Researcher: The target is an SGNH family esterase domain-containing protein from Rhizobium etli. Its site combines a strand open to backbone pairing with hydrophobic patches on the surrounding helices and loops.

The target sequence is: MLAGGNEAVGAGEMIAAYQQLIARARLSGLKTMLCTLLPFEGTNPEFPKGGYYTSAKERIRQQVNHYIRNDADADATMDFDALMRDPARPTRLKPDYDCGDHIHPNDAGYRAMAEAIDLSFLD

The starting minibinder, 78 residues long, is: MTLTLEVRETFRVVQADGRTVLIHPAEVRDGDDPLFRVYRYQREDDPDDPGVIAAIAIPDGLPLPPRLVELIAERLAR

This is the structural model for those sequences.
Amino acid sequence: MLAGGNEAVGAGEMIAAYQQLIARARLSGLKTMLCTLLPFEGTNPEFPKGGYYTSAKERIRQQVNHYIRNDADADATMDFDALMRDPARPTRLKPDYDCGDHIHPNDAGYRAMAEAIDLSFLD
Amino acid sequence: MTLTLEVRETFRVVQADGRTVLIHPAEVRDGDDPLFRVYRYQREDDPDDPGVIAAIAIPDGLPLPPRLVELIAERLAR
């Protein structure tokens, strides 16, 4: 997981995993939807469970989101990053959607995410 | 890379038209490294349709917040 202290997970590993998921889903007749990764700037490094933000992790997030938006061979995408980020400070969650820890949405944020999914994808 | 899917308990949502959607959560892992969660949505009464799969990663990853899954299921039920 990207936000934690996980030194082994990089953009290449995440992208390869998405590529394998898509390929396996296609072999089984499943359509795929990929969701962009939310921002998490402001997470406190003194409380590292659940992760903390660095510029290196932000570059990884941007690389994965670029792949999801532009390069993935998925049937659909849901741009949760665009939905949830503060347009004035796009490496942070919107304050109205943030539970206060800069990484977890609050209830309003989770409702916004759930309402944004195009359910016609399920048809 | 060797991906594995750690399957979670399937649950059922009844939609407004009376049809049932099964939701099959799984965690995608590379060895011991959890990467993201997937949710396979399948109509219970259509055996020829394997459904669709959504891949969702929250940056801290785990456990995937049950609240988001619950709210998606509630929307499906409307």

Modeller: All the structures and binding effects we discuss come from prediction rather than measurement. Each variant is built on the reference, the best design so far, and compared with it. Mutations always belong to the binder.

Researcher: Binder D60 grazes target M1, R67 salt-bridges target D107 and touches Y110, and I72 meets target A114 and I117. Is D60N+R67F+I72M likely to harm binding?

Modeller: Yes, the predicted harm is large. N60 rests against target M1 and F67 against Y110 and R111, while M72 keeps only I117. Losing the D107 salt bridge, and another between binder R43 and target D123, may contribute.

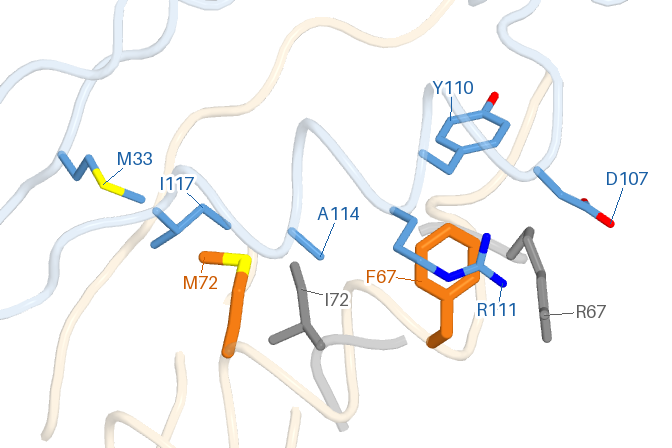
R67F and I72M near target D107, Y110 and I117, with old side chains gray, new ones orange and target residues blue. Here and below, any dashes link polar atoms that lie close in one sampled model; the description keeps to bonds found in a majority of the models.

Researcher: Binder M1 contacts target E13, A16, A17 and Q20; I56 meets C35 and F80; L71 meets Y110 and R111. Would M1I+I56L+L71Y be a step backward?

Modeller: No, the prediction is more like standing still, so the reference stays. I1 keeps only the target alanines, L56 retains both partners, and Y71 adds a hydrogen bond to target D107. Gains and losses may cancel.

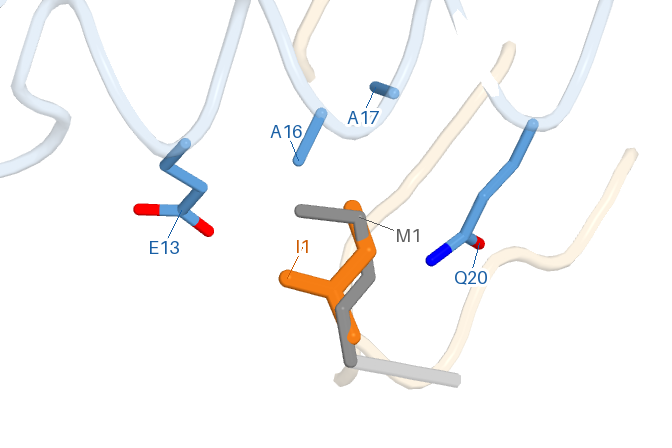
M1I beside target E13, A16, A17 and Q20.

Researcher: Binder I53 pairs with the target strand and touches T32, R67 bridges to target D107, and L68 covers target Y110, M113 and A114. Before I order I53A+R67D+L68A, does it hurt binding?

Modeller: Yes, predicted binding suffers greatly, and the binder sits differently. A53 keeps its backbone hydrogen bonds but loses target T32, while D67 and A68 make no lasting contact. The alanines probably leave too little hydrophobic bulk to seat the binder.

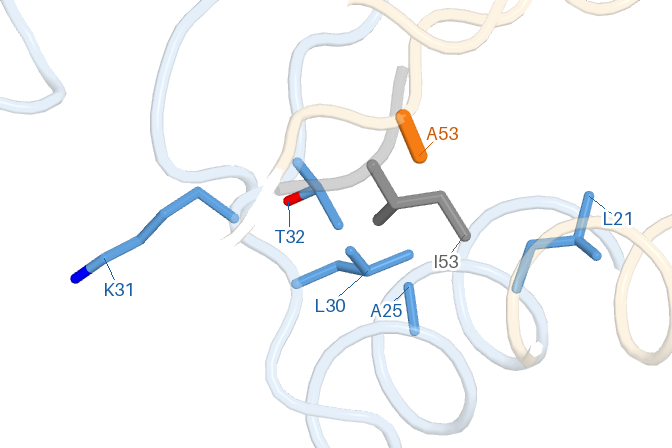
I53A near target L30, K31 and T32.

Researcher: Binder G51 skims target G29 to K31, V52 rests on target K31, F121 and L122, and D60 grazes target M1. How does G51P+V52S+D60N alter recognition?

Modeller: Modelled recognition worsens. P51 has no stable partner, S52 only brushes target L122, and N60 remains marginal. A small polar serine probably suits that hydrophobic patch poorly, though its effect isn't isolated.

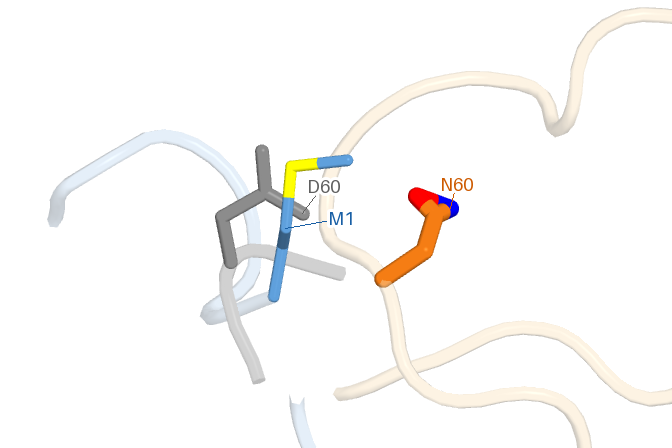
D60N beside target M1.

Researcher: Binder D33 lies near the like-charged target E13, I58 has no lasting contact, and G61 brushes target M1. Is D33E+I58L+G61D likely to be harmful?

Modeller: No, it's predicted to be beneficial and becomes the reference. E33 lies against target V9, L58 grazes L38, Y110 and M113, and D61 has no firm partner. The longer glutamate may ease repulsion from target E13, but the three mutations share the result.

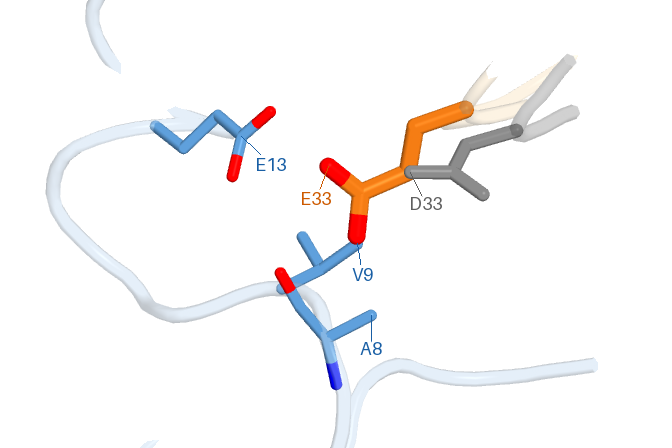
D33E near target A8, V9 and E13.

Researcher: Binder V52 meets target K31, F121 and L122, A55 pairs with the target strand beside Y18, and P59 touches target I103 and H104. Would V52W+A55Y+P59V set us back?

Modeller: Yes, computed binding worsens. W52 spreads along the target strand but loses L122, Y55 reaches target L21, T32 and L34, and V59 keeps only I103. Binder V38 also loses target L21. The large rings may disturb the fit despite adding contacts.

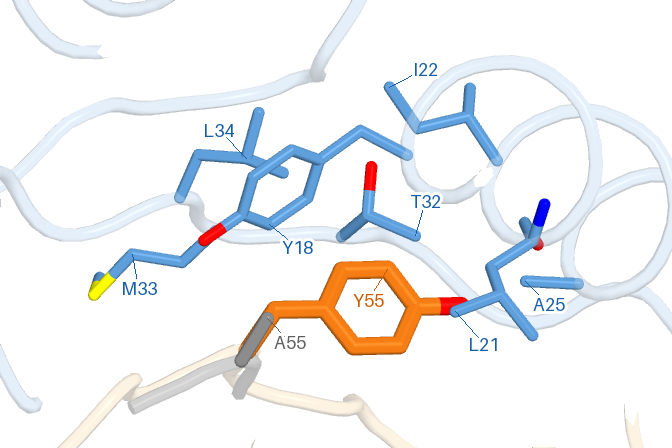
A55Y among target Y18, L21, T32 and L34.

Researcher: Binder R40 leans on target L30, R43 hydrogen-bonds to the target L122 backbone, and I53 pairs with target K31 and M33 while touching T32. Before R40I+R43I+I53S goes on the order sheet, does it hurt?

Modeller: Yes, predicted binding suffers badly. I40 disengages, I43 only skims target L122, and S53 touches L30 but loses T32 and M33. The binder shifts, its A55 now pairing with target K31, which suggests that the original side chains help hold the strands in register.

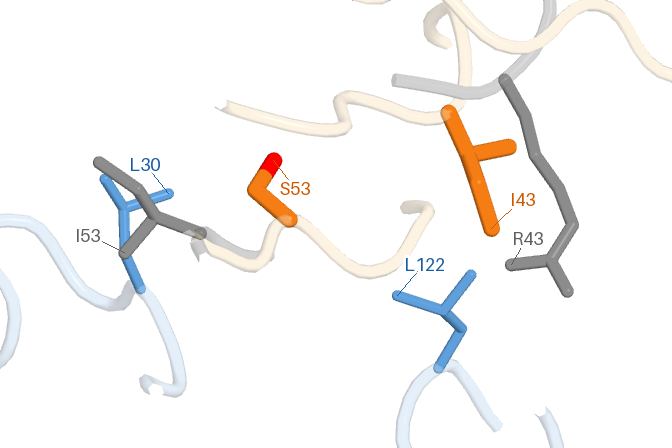
I53S and R43I with target L30 and L122.

Researcher: Binder E33 touches target V9, and R43 bonds to target L122. R75 hydrogen-bonds to the backbone of target A114, E115 and I117 and salt-bridges E115. How does E33L+R43Y+R75H change recognition?

Modeller: It worsens in the prediction. L33 keeps target V9, Y43 loses contact, and H75 touches A114 and E115 without those polar bonds. Histidine is probably too short to replace arginine at the end of that target helix.

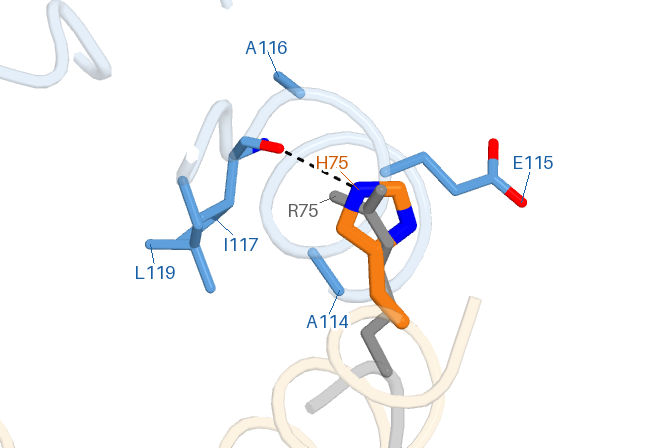
R75H beside target A114, E115 and I117.

Researcher: Binder V52 sits on target K31, F121 and L122, A57 grazes target Y18 and L37, and R75 holds that helix end. Is V52I+A57P+R75K likely to damage binding?

Modeller: No, a benefit is predicted, and this becomes the reference. I52 keeps the same partners, and P57 nestles against target C35, L37 and F80. K75 retains the backbone hydrogen bonds without the salt bridge. Fuller hydrophobic packing and a stiffer loop are plausible reasons, though no mutation is tested alone.

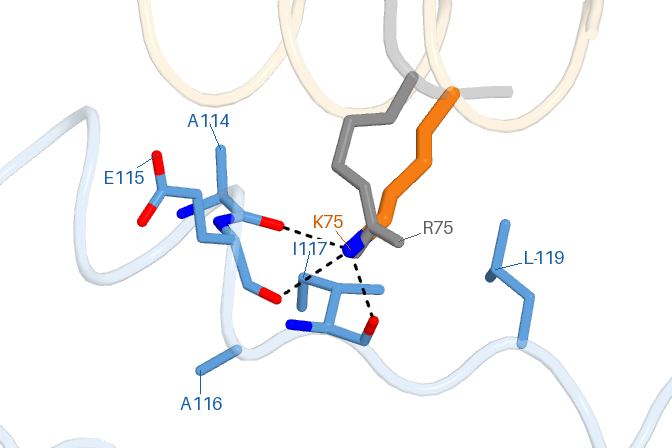
R75K beside target A114, E115 and I117.

Researcher: Binder P34 now has no stable contact, P59 touches target H104, and L71 touches target A114. Would P34V+P59T+L71A be a step backward?

Modeller: Yes, a large one in predicted binding. V34 stays unengaged, A71 keeps target A114, and T59 gains a hydrogen bond to target H104 as binder D61 loses its own. These contacts don't explain so large a drop; lost proline rigidity might matter.

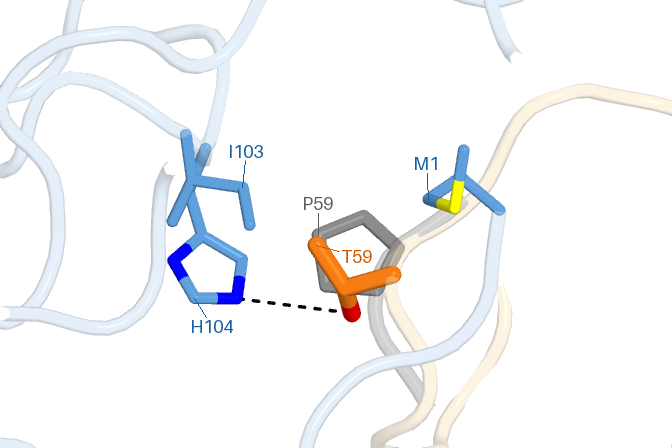
P59T near target M1, I103 and H104.

Researcher: Binder T2 and Q15 lack lasting contacts, while G51 pairs backbones with target K31. Before I order T2E+Q15R+G51V, does it cost any binding?

Modeller: Yes, binding is expected to suffer. E2 brushes target Q20 and R24, R15 bonds to L122 and D123, and V51 keeps its pairing and touches L30. However, binder R40 and P50 lose target L30, and I52 loses L122, perhaps outweighing the gains.

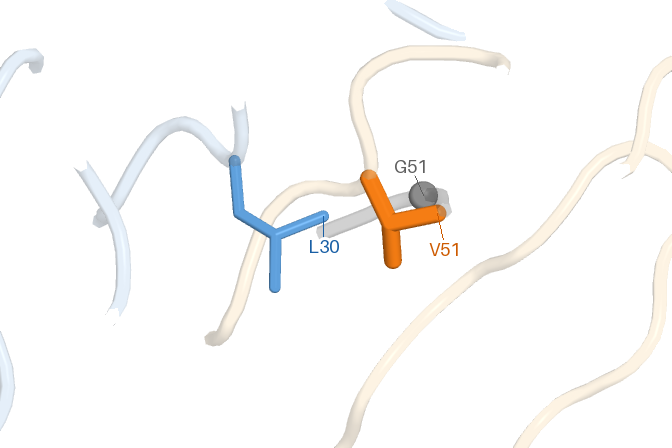
G51V beside target L30.

Researcher: Binder D30 lies against target E13, I72 against target I117, and K75 bonds to the target's helix end. What does D30H+I72L+K75L do to recognition?

Modeller: Predicted recognition worsens sharply. The binder can't be placed reliably, so its new contacts are unknown. Leucine's side chain cannot donate lysine's hydrogen bonds, which is one possible cause.

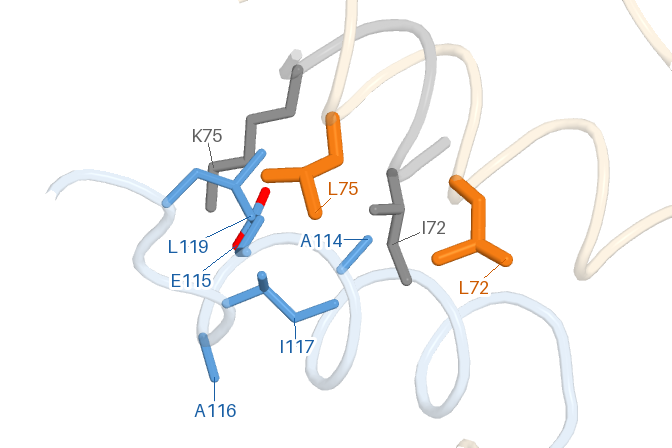
K75L and I72L near target A114, E115 and I117.

Researcher: Binder G51 pairs with target K31, I52 covers target K31, F121 and L122, and D60 now hydrogen-bonds to the target M1 backbone. Is G51P+I52S+D60N likely to be harmful?

Modeller: Yes, very harmful by prediction. P51 touches target L30 but loses the pairing, S52 keeps only F121, and N60 loses its hydrogen bond. Proline's constrained backbone and serine's small size probably loosen this end of the binder strand.

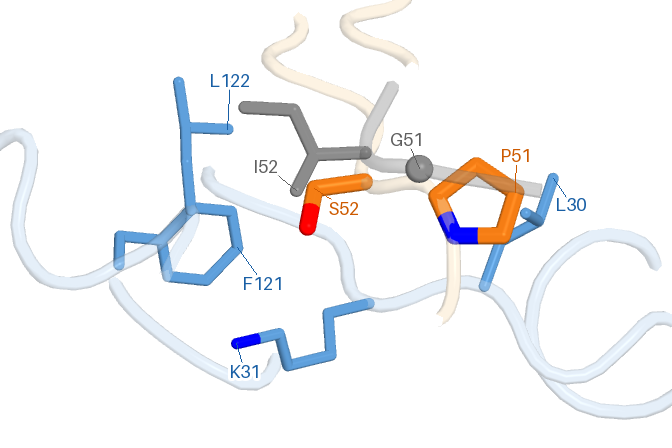
I52S and G51P near target L30, K31, F121 and L122.

Researcher: With binder G51 and I52 on that same patch, and K75 at the target's helix end, would G51H+I52P+K75I be a step back?

Modeller: Yes, modelled binding is far worse, with no trustworthy placement to inspect. Proline tends to disrupt strands and isoleucine lacks a side-chain hydrogen-bond donor, so both anchors may weaken together.

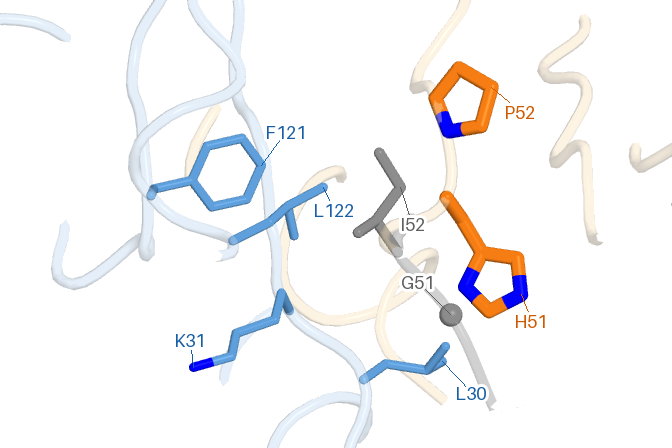
I52P and G51H with target L30, K31, F121 and L122.

Researcher: Binder E33 touches target V9, G51 pairs with target K31, and K75 bonds to target A114, E115 and I117. Before I list E33D+G51D+K75R for ordering, does it hurt?

Modeller: Yes, predicted binding falls steeply. D33 sits near the like charge of target E13, and D51 loses the pairing, only grazing target G29. R75 keeps the backbone bonds and restores the E115 salt bridge, so the aspartates seem likelier causes.

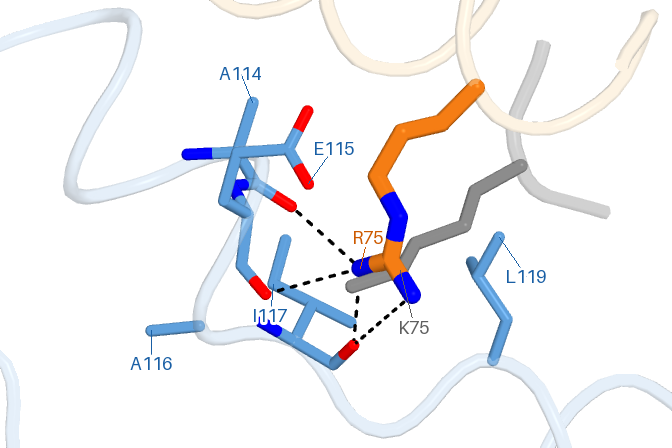
K75R beside target A114, E115, I117 and L119.

Researcher: Binder P57 rests on target C35, L37 and F80, R67 lies near the like-charged target R111, and L76 touches target L119. How does P57F+R67L+L76H affect recognition?

Modeller: Computed recognition becomes much worse. F57 trades target C35 and F80 for L2 and M14, L67 touches D107, and H76 only skims L119 and L122. Binder G51 and I52 both lose target K31. The bulky ring may displace the strand, while histidine may suit the target leucines poorly.

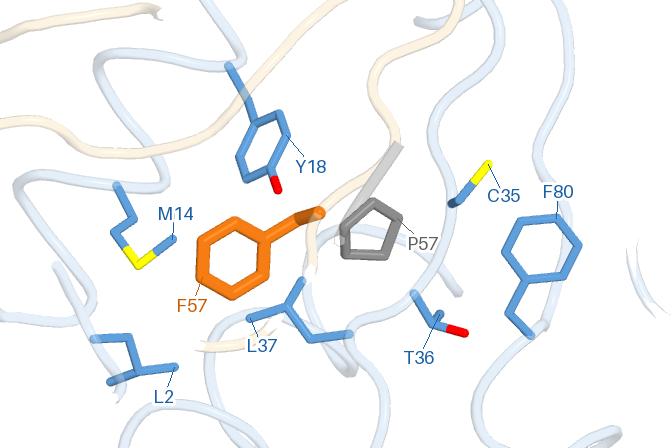
P57F among target L2, M14, C35, L37 and F80.

Researcher: Which design comes out best overall?

Modeller: The one carrying D33E+I58L+G61D and V52I+A57P+R75K. It is predicted to be far better than the start, with a confidently modelled interface.

Its sequence is: MTLTLEVRETFRVVQADGRTVLIHPAEVRDGDEPLFRVYRYQREDDPDDPGIIAAIPLPDDLPLPPRLVELIAEKLAR

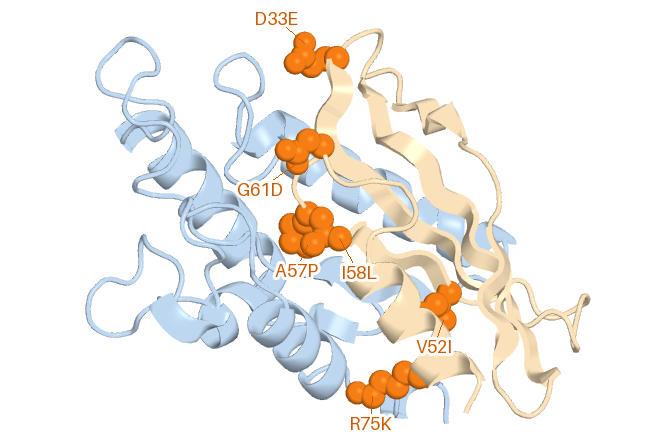
The final complex, with the target pale blue, the binder pale orange and side chains changed from the start as orange spheres.

Researcher: What does this target want from a binder?

Modeller: The predictions favor a binder strand whose G51, I53 and A55 pair with the backbone of target K31, M33 and C35. Hydrophobic side chains support it: I52 against target F121 and L122, I53 against L30 and T32, and a compact P57 against C35, L37 and F80.

On one flank, binder L3, F36 and V38 cover the target helix around A17 and L21, with glutamate apparently preferable to aspartate at binder position 33. On the other, binder L68, I72 and L76 supply hydrophobic packing, and position 75 suits a long hydrogen-bond donor, lysine or arginine.

Because mutations come in groups, the cautions are inferences: avoid replacing binder G51, putting small or polar residues at 52 and 53, crowding 52, 55 or 57 with aromatic rings, or removing the long donor at 75. Extra contacts seem a poor trade when they disturb the strand's fit.